# Mutating a minibinder against a TlyA family RNA methyltransferase

The surface that the binder covered on this bacterial TlyA family RNA methyltransferase consisted mostly of loops, with exposed hydrophobic side chains bordered by charged and polar ones.

Target sequence: MAIKKERLDLLLVEKGLAESREKARATILAGLVRVNGQRIDKAGTQIPEDAEVSVESNACPYVSRGGFKLARAVEAFELSLQGYTVLDVGASTGGFTDVALQNGASRVIAVDVGYGQLAWSLRQDERVRSLERTNIRYVTAEQLGEKAQIATIDVAFISLEKVLPAVKELLEPPGYVIALIKPQFEAGKDKVGKKGVVRERKVHREVIEGLVQWSLDHDWKVLGLDHSPITGPEGNIEYLLWLQKKNLQQTYPEGQQEQTQQSTEQEQSNDRDDSNRNLYVIDGEAIAELVDRAHNRLTS

Starting binder sequence: MSGFADSFIDYLRRQAEKFADSDPSLSGQAYAILAVYASAKDDPEAAAKYREKAKARGMTDEDIDIYKSYLDID

Predicted complex (target, then binder):
């Protein structure tokens, strides 16, 4: 008998690899599904029923694969999002928004220059304010009507240096930024228009070193670096950058305890050990080791 | 006047085509960038072609033109 073909989303359900068609579609769109060893990211792709189909992990706990990037930063940098407003720059489907909410953020402002595909569940969540078709570079705190304590940045086609200045003006204490360094959008002297995929370790080191130095020169503290646990769709290795807005001025009366209370529990447990441990090792050797680690883990 | 390398332009074309059905917003964004770049390069035929493709993915002229200032093109 001829082997029947079936939509990949249905096949995942039939093989017991997803609980429902909707969850199968989310997993496929997150890039977590392989058919005969090849990633397939279209749910309607016709697949022979006897094909070897695997899911890279258990079901993605986020609305998109992008959530793994922020989840890694939360874990590696020991971040608390509890009670904060998070500004999600480059929200797209909402992976970062979803992670922020699951980690206790009280509010997320999800911004995308395009007309994003914010997941239905997030779109209807009262804690989420969606700003599609919005150029973050020209958003002011006055126009937004609020500020955030933490920003996350996962943008395409643009250098972080073009986005960070506007984001800085939207931040209140502690004024953290978690940003994706994407070498394909940072490489070269112009920072725009460099090659689509950058694989050379030397180029990755130069990109990271350049962004760290740029950040220091533009009134950011550089608190940490790590690599993303997943590659981009073309196999691009990406990195996580943790910044803090330097020289924050309080706009509230002296003696206000909200900042102290928000950080006392976590900061006390970390102050003895963690306050500067990653900062003291952010040099050329540490960056080279990070790049080597990322390539070793993500290309095999 | 090369704000973009040829390999990056090829990357944008691949992204636009790859995501045309599965992520029309991302495809539209890539076409919008190609359109404003082609206009800046004095290639009005390519600029019009890419603008039409971006608009077919739901973008307005204003949505496309944002990329001039977003990416410092022109």
């Amino acid at each position: 008998m001829a082997i029947k073909k079936e939509r990949l989303d249905l096949l995942l359900v039939e093989k017991g690899l997803a609980e429902s068609r909707e969850k199968a579609r989310a997993t496929i769109l997150a890039g977590l599904v392989r058919v005969n060893g090849q990633r397939i990211d279209k749910a309607g792709t016709q697949i022979p029923e006897d094909a070897e189909v695997s899911v890279e992990s258990n079901a993605c706990p986020y609305v998109s694969r992008g959530g793994f990037k922020l989840a890694r930063a939360v874990e590696a940098f020991e971040l608390s999002l509890q009670g904060y407003t998070v500004l999600d720059v480059g929200a797209s489907t909402g992976g970062f928004t979803d992670v922020a909410l699951q980690n206790g953020a009280s509010r997320v402002i999800a911004v995308d220059v395009g007309y994003g595909q914010l997941a239905w569940s997030l779109r209807q969540d009262e804690r989420v304010r969606s700003l599609e078709r919005t150029n973050i570079r020209y958003v002011t705190a006055e126009q937004l009507g609020e500020k955030a304590q933490i920003a996350t940045i996962d943008v395409a086609f643009i250098s972080l240096e073009k986005v960070l200045p506007a984001v800085k003006e939207l931040l209140e204490p502690p004024g953290y930024v978690i940003a994706l360094i994407k070498p394909q959008f940072e490489a070269g002297k112009d920072k725009v228009g460099k090659k689509g995929v950058v694989r050379e370790r030397k180029v990755h080191r130069e990109v990271i070193e350049g962004l760290v130095q740029w950040s220091l020169d533009h009134d950011w503290k550089v608190l940490g670096l790590d690599h993303s646990p997943i590659t981009g769709p073309e196999g691009n290795i990406e990195y996580l950058l943790w910044l803090q807005k330097k020289n924050l001025q309080q706009t509230y009366p002296e003696g206000q305890q909200e900042q102290t209370q928000q950080s006392t529990e976590q900061e006390q447990s970390n102050d003895r050990d963690d306050s500067n441990r990653n900062l003291y090792v952010i040099d050329g050797e540490a960056i080279a080791e990070l790049v080597d680690r990322a390539h070793n883990r993500l290309t095999s | 006047m090369s704000g973009f390398a040829d390999s990056f332009i090829d990357y944008l074309r691949r992204q636009a085509e790859k995501f045309a059905d599965s992520d029309p917003s991302l495809s539209g964004q890539a076409y919008a960038i190609l359109a404003v770049y082609a206009s800046a390069k004095d290639d009005p035929e390519a600029a019009a072609k890419y603008r039409e493709k971006a608009k077919a993915r739901g973008m307005t002229d204003e949505d496309i033109d944002i990329y001039k200032s977003y990416l410092d093109i022109d």

In the 74-residue starting binder, Phe8, Leu12, Leu26 and Ile33 gathered around target Phe157. Helix 4 lay across target Val113 and Ile158, while Asp63 paired with target Arg133, and Asp72 with target Arg137 and Lys162. Throughout, residues numbered above 74 belong to the target, and the rest to the binder.

All structures and outcomes here were computed, so experiments might tell a different story. Each variant was built on and compared with the best design so far, called the template.

## 1. Gln15 to Glu and Ile66 to Leu

The model suggested that mutating Gln15 to Glu and Ile66 to Leu enhanced recognition of the target. In helix 1, Gln15 had grazed target Glu234, and Glu15 now placed a like charge beside it. In helix 4, Leu66 kept the contact with target Val113 but lost Asn135. These contacts did not explain the gain. Both mutations entered the template.

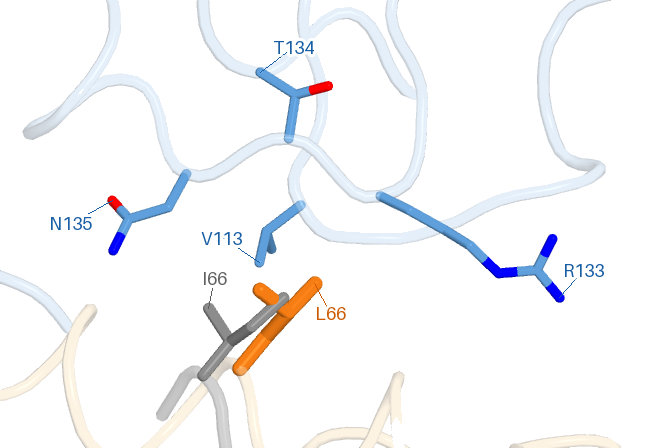
Ile66 to Leu, with the old side chain in gray, the new in orange, and target Val113, Arg133, Thr134 and Asn135 in blue. Dashes in these pictures mark polar contacts in a single prediction; only those that persist from model to model count as bonds in the text.

## 2. Ala5 to Thr, Phe8 to Tyr, Tyr70 to Val and Leu71 to Met

Predicted affinity decreased following these four mutations, and the template was kept. The binder shifted, with position 8 leaving target Phe157 and Phe185 for Lys189 and Val192. The smaller Val70 retained target Ile158 but lost Val113, Asn135 and a backbone hydrogen bond to Arg137. New contacts, including Thr5 with target Asp190 and Met71 with Phe157, apparently did not compensate.

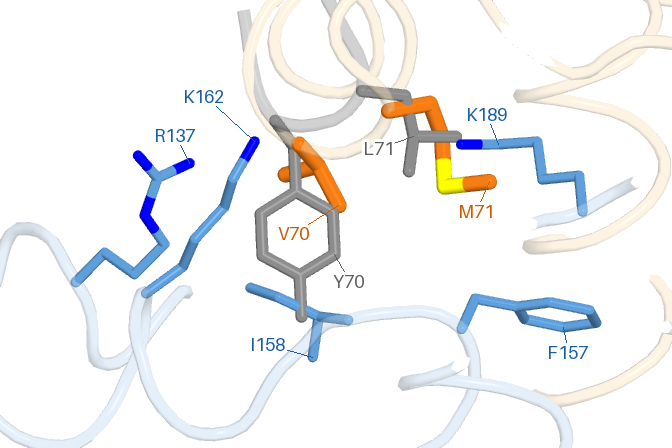
Tyr70 to Val and Leu71 to Met near target Arg137, Phe157 and Ile158, with the old binder laid onto the new pose.

## 3. Phe19 to Tyr and Leu26 to Tyr

Swapped into the template, these tyrosines left modelled binding about the same and were not adopted. Tyr19 rested against target Pro233 as phenylalanine had. In helix 2, Tyr26 kept target Phe157 and also reached Pro233, but Phe8 lost Phe157, perhaps cancelling any benefit.

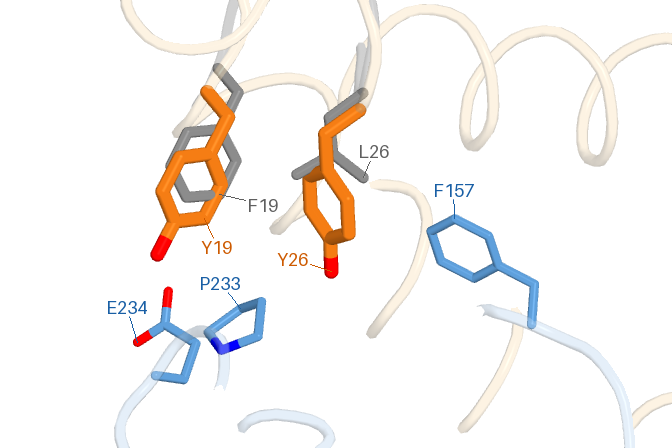
Leu26 to Tyr and Phe19 to Tyr beside target Phe157, Pro233 and Glu234.

## 4. Phe8, Phe19, Ser25 and Leu26, each to Tyr

According to the model, these four tyrosines improved recognition, and all were carried forward. In helix 2, Ser25 had hydrogen-bonded to target Gln117. Tyr25 instead leaned on Gln117 and hydrogen-bonded to Asp112, illustrating how tyrosine offers both a packing surface and a polar tip. Tyr8 loosened its hold on target Phe157 and Phe185, Tyr19 added Glu234, and Tyr26 stayed on Phe157. Since Tyr19 and Tyr26 together had been neutral, Tyr25 was a plausible contributor, though it was not tested alone.

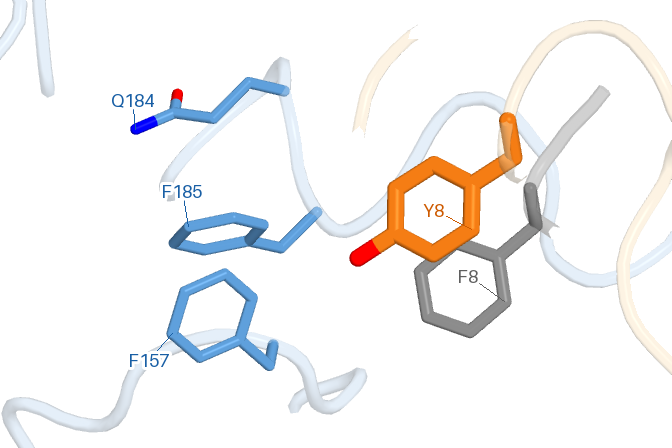
Phe8 to Tyr with target Phe157, Gln184 and Phe185.

## 5. Gly3 to Glu, Glu62 to Ala and Tyr67 to Phe

Computed affinity increased with these mutations, and the variant became the template. Positions 3 and 62 had no lasting target contact before or after. In helix 4, Phe67 settled against target Val113, which Tyr67 had only brushed. Removing the hydroxyl may have suited that nonpolar neighbor, although the other mutations could have acted indirectly. The Gly58 backbone also gained a hydrogen bond to target Tyr115.

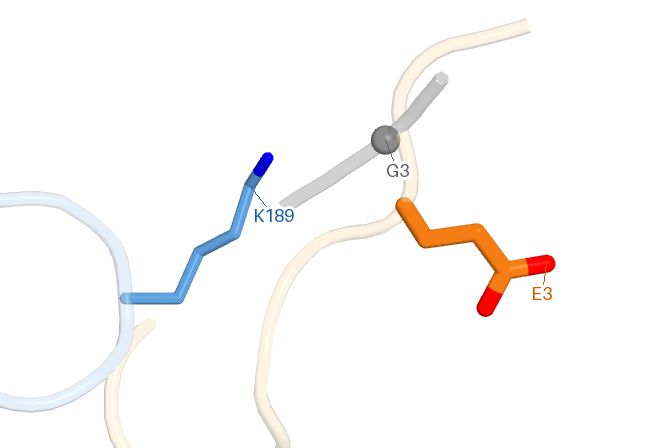
Gly3 to Glu, shown with target Lys189.

## 6. Ser7 to Asp, Gln29 to Met and Leu71 to Glu

Introduced into the template, this trio impaired predicted binding and was dropped. Asp7 met target Gly193 but lost serine's hydrogen bond to the Lys189 backbone, while Met29 added Ala156 to its Phe157 contact. Glu71 traded packing against target Ile158 for a salt bridge with Lys189. Exposed salt bridges often repay little of a lost hydrophobic contact, which may have applied here.

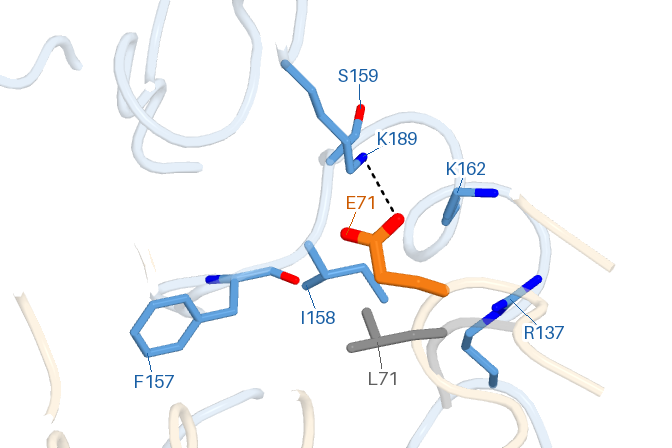
Leu71 to Glu among target Phe157, Ile158, Lys162 and Lys189.

## 7. Ala5 to Thr, Tyr19 to Phe, Tyr25 to Gly and Tyr70 to Phe

The model indicated that these mutations greatly hindered recognition, so the template stood. Lacking a side chain, Gly25 lost the hydrogen bond to target Asp112 and the contact with Gly114. Glycine also tends to destabilize helices. Phe70 gained target Val113 but lost the backbone hydrogen bond to Arg137. Thr5 made no lasting contact and Phe19 kept target Pro233, leaving positions 25 and 70 as the likelier causes.

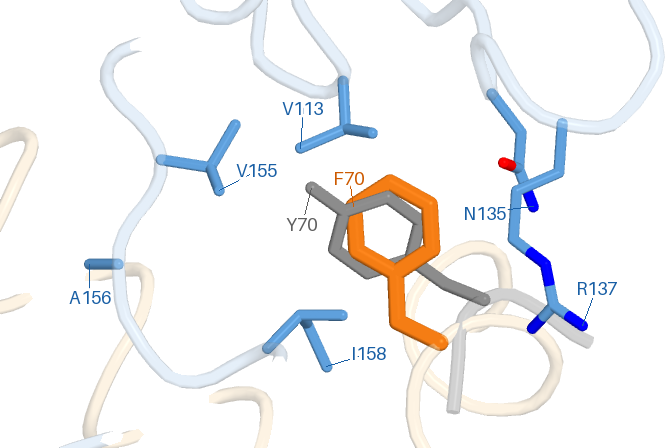
Tyr70 to Phe near target Val113, Asn135, Arg137 and Ile158.

## 8. Phe4 to Trp and Leu12 to Lys

Expected affinity fell sharply following this pair, and neither was kept. The bulkier Trp4 left target Lys189 for Gln184 and Val198. In helix 1, Lys12 still touched target Phe157 but brought a charge into a hydrophobic cluster, probably at a cost. The binder moved, and its Gln29 and Ala30 came away from Phe157.

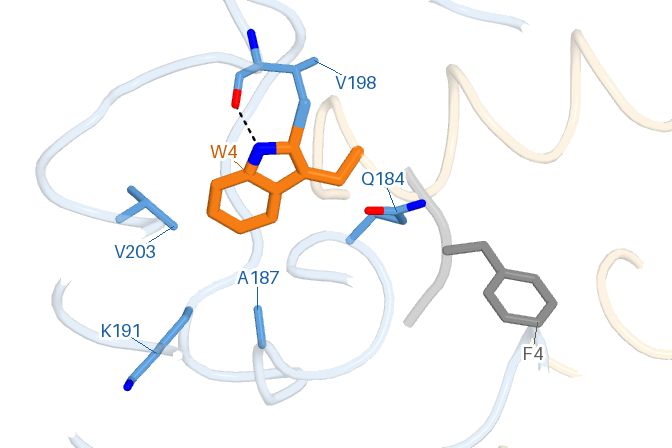
Phe4 to Trp near target Gln184 and Val198, with the old binder superimposed on the new pose.

## 9. Tyr11 to Thr, Ile33 to Asn, Gly58 to Leu and Asp72 to Trp

Placed in the template, these mutations severely impaired modelled binding and were discarded. Previously, Tyr11 had contacted target Gln184 and Val192, Ile33 had met Phe157, Gly58 had hydrogen-bonded to Tyr115, and Asp72 had paired with Arg137 and Lys162. The variant could not be positioned reliably, so its contacts were unknown. Removing hydrophobic bulk and a complementary charge together may have been too much.

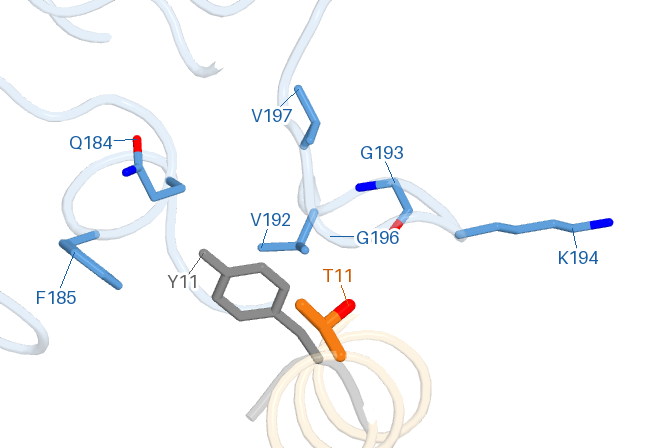
Tyr11 to Thr near target Gln184, Phe185 and Val192, with the variant laid onto the earlier design's pose.

## 10. Phe4 to Tyr, Ile9 to Val, Tyr25 to Lys and Ser69 to Asp

The model suggested far poorer recognition with this set, leaving the template unchanged. Lys25 hydrogen-bonded to the backbone of target Tyr115 rather than to Asp112, despite the opposite charge on offer. In helix 4, Asp69 kept the backbone bond to target Arg137 but lost serine's bond to Asn135 and its contact with Tyr138. Tyr4 only skimmed target Lys189, and Val9 stayed off the interface. Well-placed hydrogen bonds seemed to matter more than added charge.

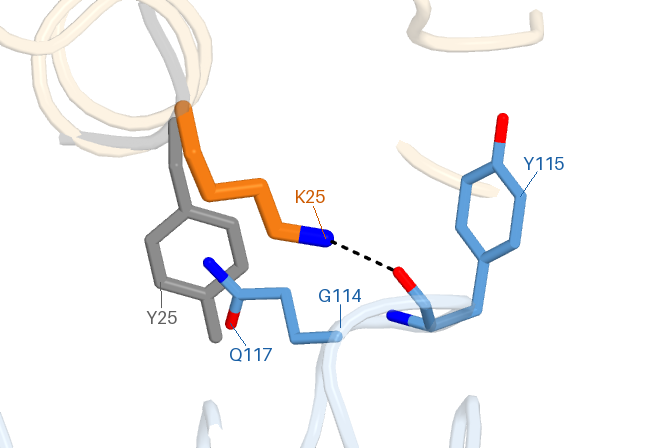
Tyr25 to Lys beside target Gly114, Tyr115 and Gln117, with the old binder overlaid on the new pose.

## 11. Gln29 to Asn and Tyr70 to Ile

Relative to the template, predicted affinity dropped steeply with these mutations, which were set aside. Gln29 had lain against target Phe157, and Tyr70 against Asn135 and Ile158. The shorter replacements may have failed to reach those partners, but the model found no dependable arrangement in which to check.

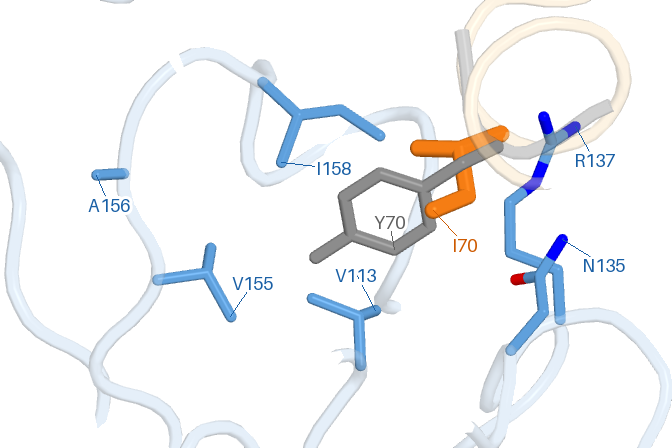
Tyr70 to Ile with target Val113, Asn135, Arg137 and Ile158.

## 12. Phe4 to Tyr, Tyr26 to Ile, Ile33 to Val and Thr60 to Ala

Swapped into the template, these mutations greatly weakened computed binding and were not retained. Ile26 scarcely reached target Phe157, where Tyr26 had packed, and Val33 kept that contact with a smaller side chain. Tyr4 added target Gly188, while Ala60 lost a faint touch on Arg133. Thinner packing around Phe157 was a plausible cause.

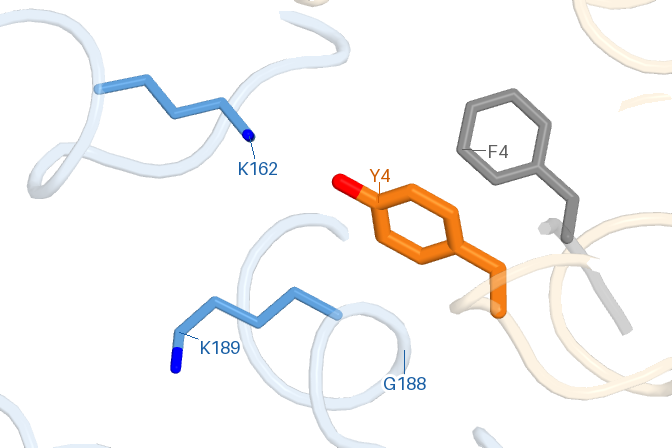
Phe4 to Tyr with target Lys162, Gly188 and Lys189.

## 13. Ala5 to Thr and Asp63 to Leu

In the model, this pair strongly hindered recognition, and the template stayed. In helix 4, Leu63 touched target Gly114 but could not replace aspartate's salt bridge with Arg133. That loss seemed the likelier cause, since Thr5 merely grazed target Lys189 and Asp190. However, Thr5 had also appeared in two earlier setbacks and could not be ruled out.

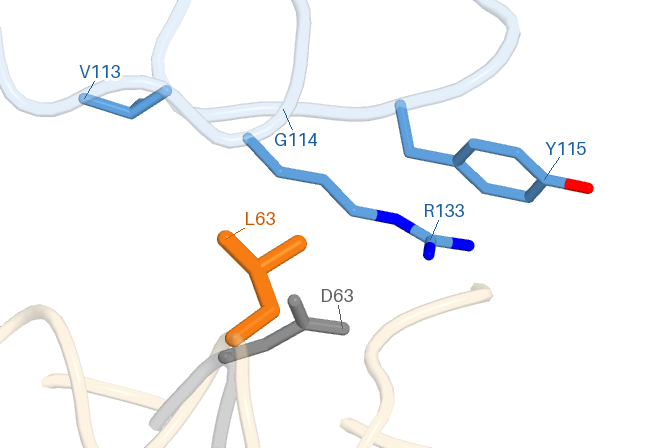
Asp63 to Leu near target Val113, Gly114, Tyr115 and Arg133.

## 14. Tyr11 to Gln, Gly58 to Ala, Met59 to Leu and Phe67 to Ile

Modelled affinity decreased greatly following these mutations, and none was adopted. Gln11 left target Gln184 and Val192 for Glu234. In the loop before helix 4, positions 58 and 59 both lost target Tyr115, while Ile67 hardly reached Val113. The binder also shifted and Tyr25 lost its bond to target Asp112, so the disruption extended beyond the mutated sites.

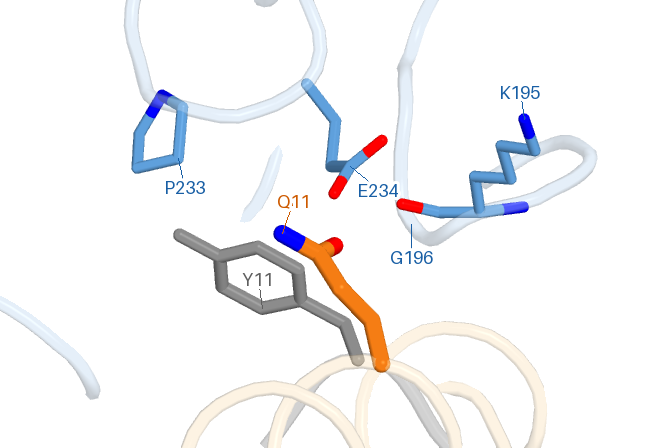
Tyr11 to Gln near target Pro233 and Glu234, with the old binder laid onto the new pose.

## 15. Tyr25 to Asn, Ile33 to Val and Asp63 to Tyr

Added to the template, these mutations sharply impaired predicted binding and were rejected. The shorter Asn25 kept target Gln117 but lost Asp112 and Gly114, while Val33 remained on Phe157. Tyr63 spread over target Val113, Gly114 and Tyr115 at the expense of the Arg133 salt bridge, and Phe67 lost Val113. As with Leu63, new packing apparently could not replace the charge pair.

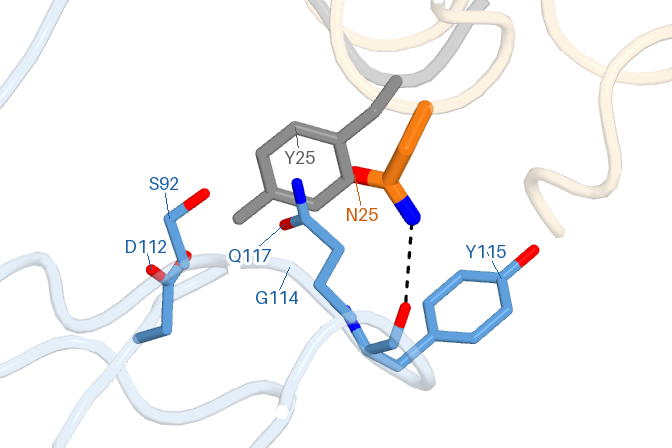
Tyr25 to Asn with target Asp112, Gly114, Tyr115 and Gln117.

## The final design and the target's preferences

Variant 5 was the best overall, with a confidently modelled interface and far better predicted binding than the start. It carried Glu3, Tyr8, Glu15, Tyr19, Tyr25, Tyr26, Ala62, Leu66 and Phe67.

Final binder sequence: MSEFADSYIDYLRREAEKYADSDPYYSGQAYAILAVYASAKDDPEAAAKYREKAKARGMTDADIDLFKSYLDID

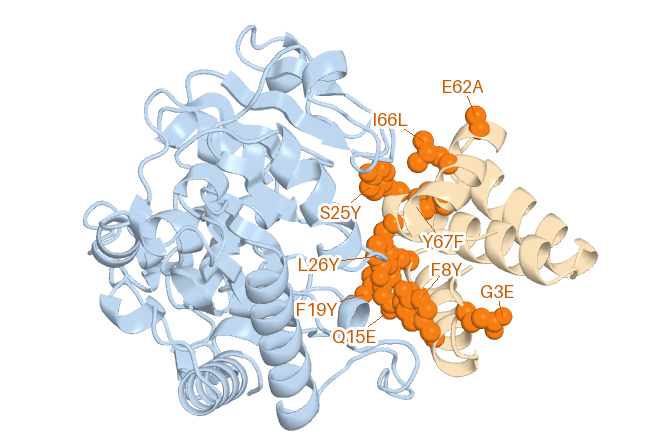
The final complex, with the target in pale blue, the binder in pale orange, and side chains that differ from the start as orange spheres.

Because mutations always came in groups, preferences at single positions remained inferences. The predictions favored substantial, uncharged packing around target Phe157, supplied by Leu12, Tyr26, Gln29 and Ile33 alongside Ala30. They also favored hydrophobic Leu66 and Phe67 against target Val113, and Tyr70 and Leu71 against Ile158.

Around these patches, the model preferred a tyrosine at 25 reaching target Asp112, a small hydrogen-bonding serine at 69 for Asn135, and glycine at 58 beside Tyr115. Aspartates at 63 and 72 matched the target's Arg133, Arg137 and Lys162. The predictions argued against shrinking the interface aromatics, putting charges at hydrophobic positions 12 and 71, or trading the Asp63 salt bridge for extra packing.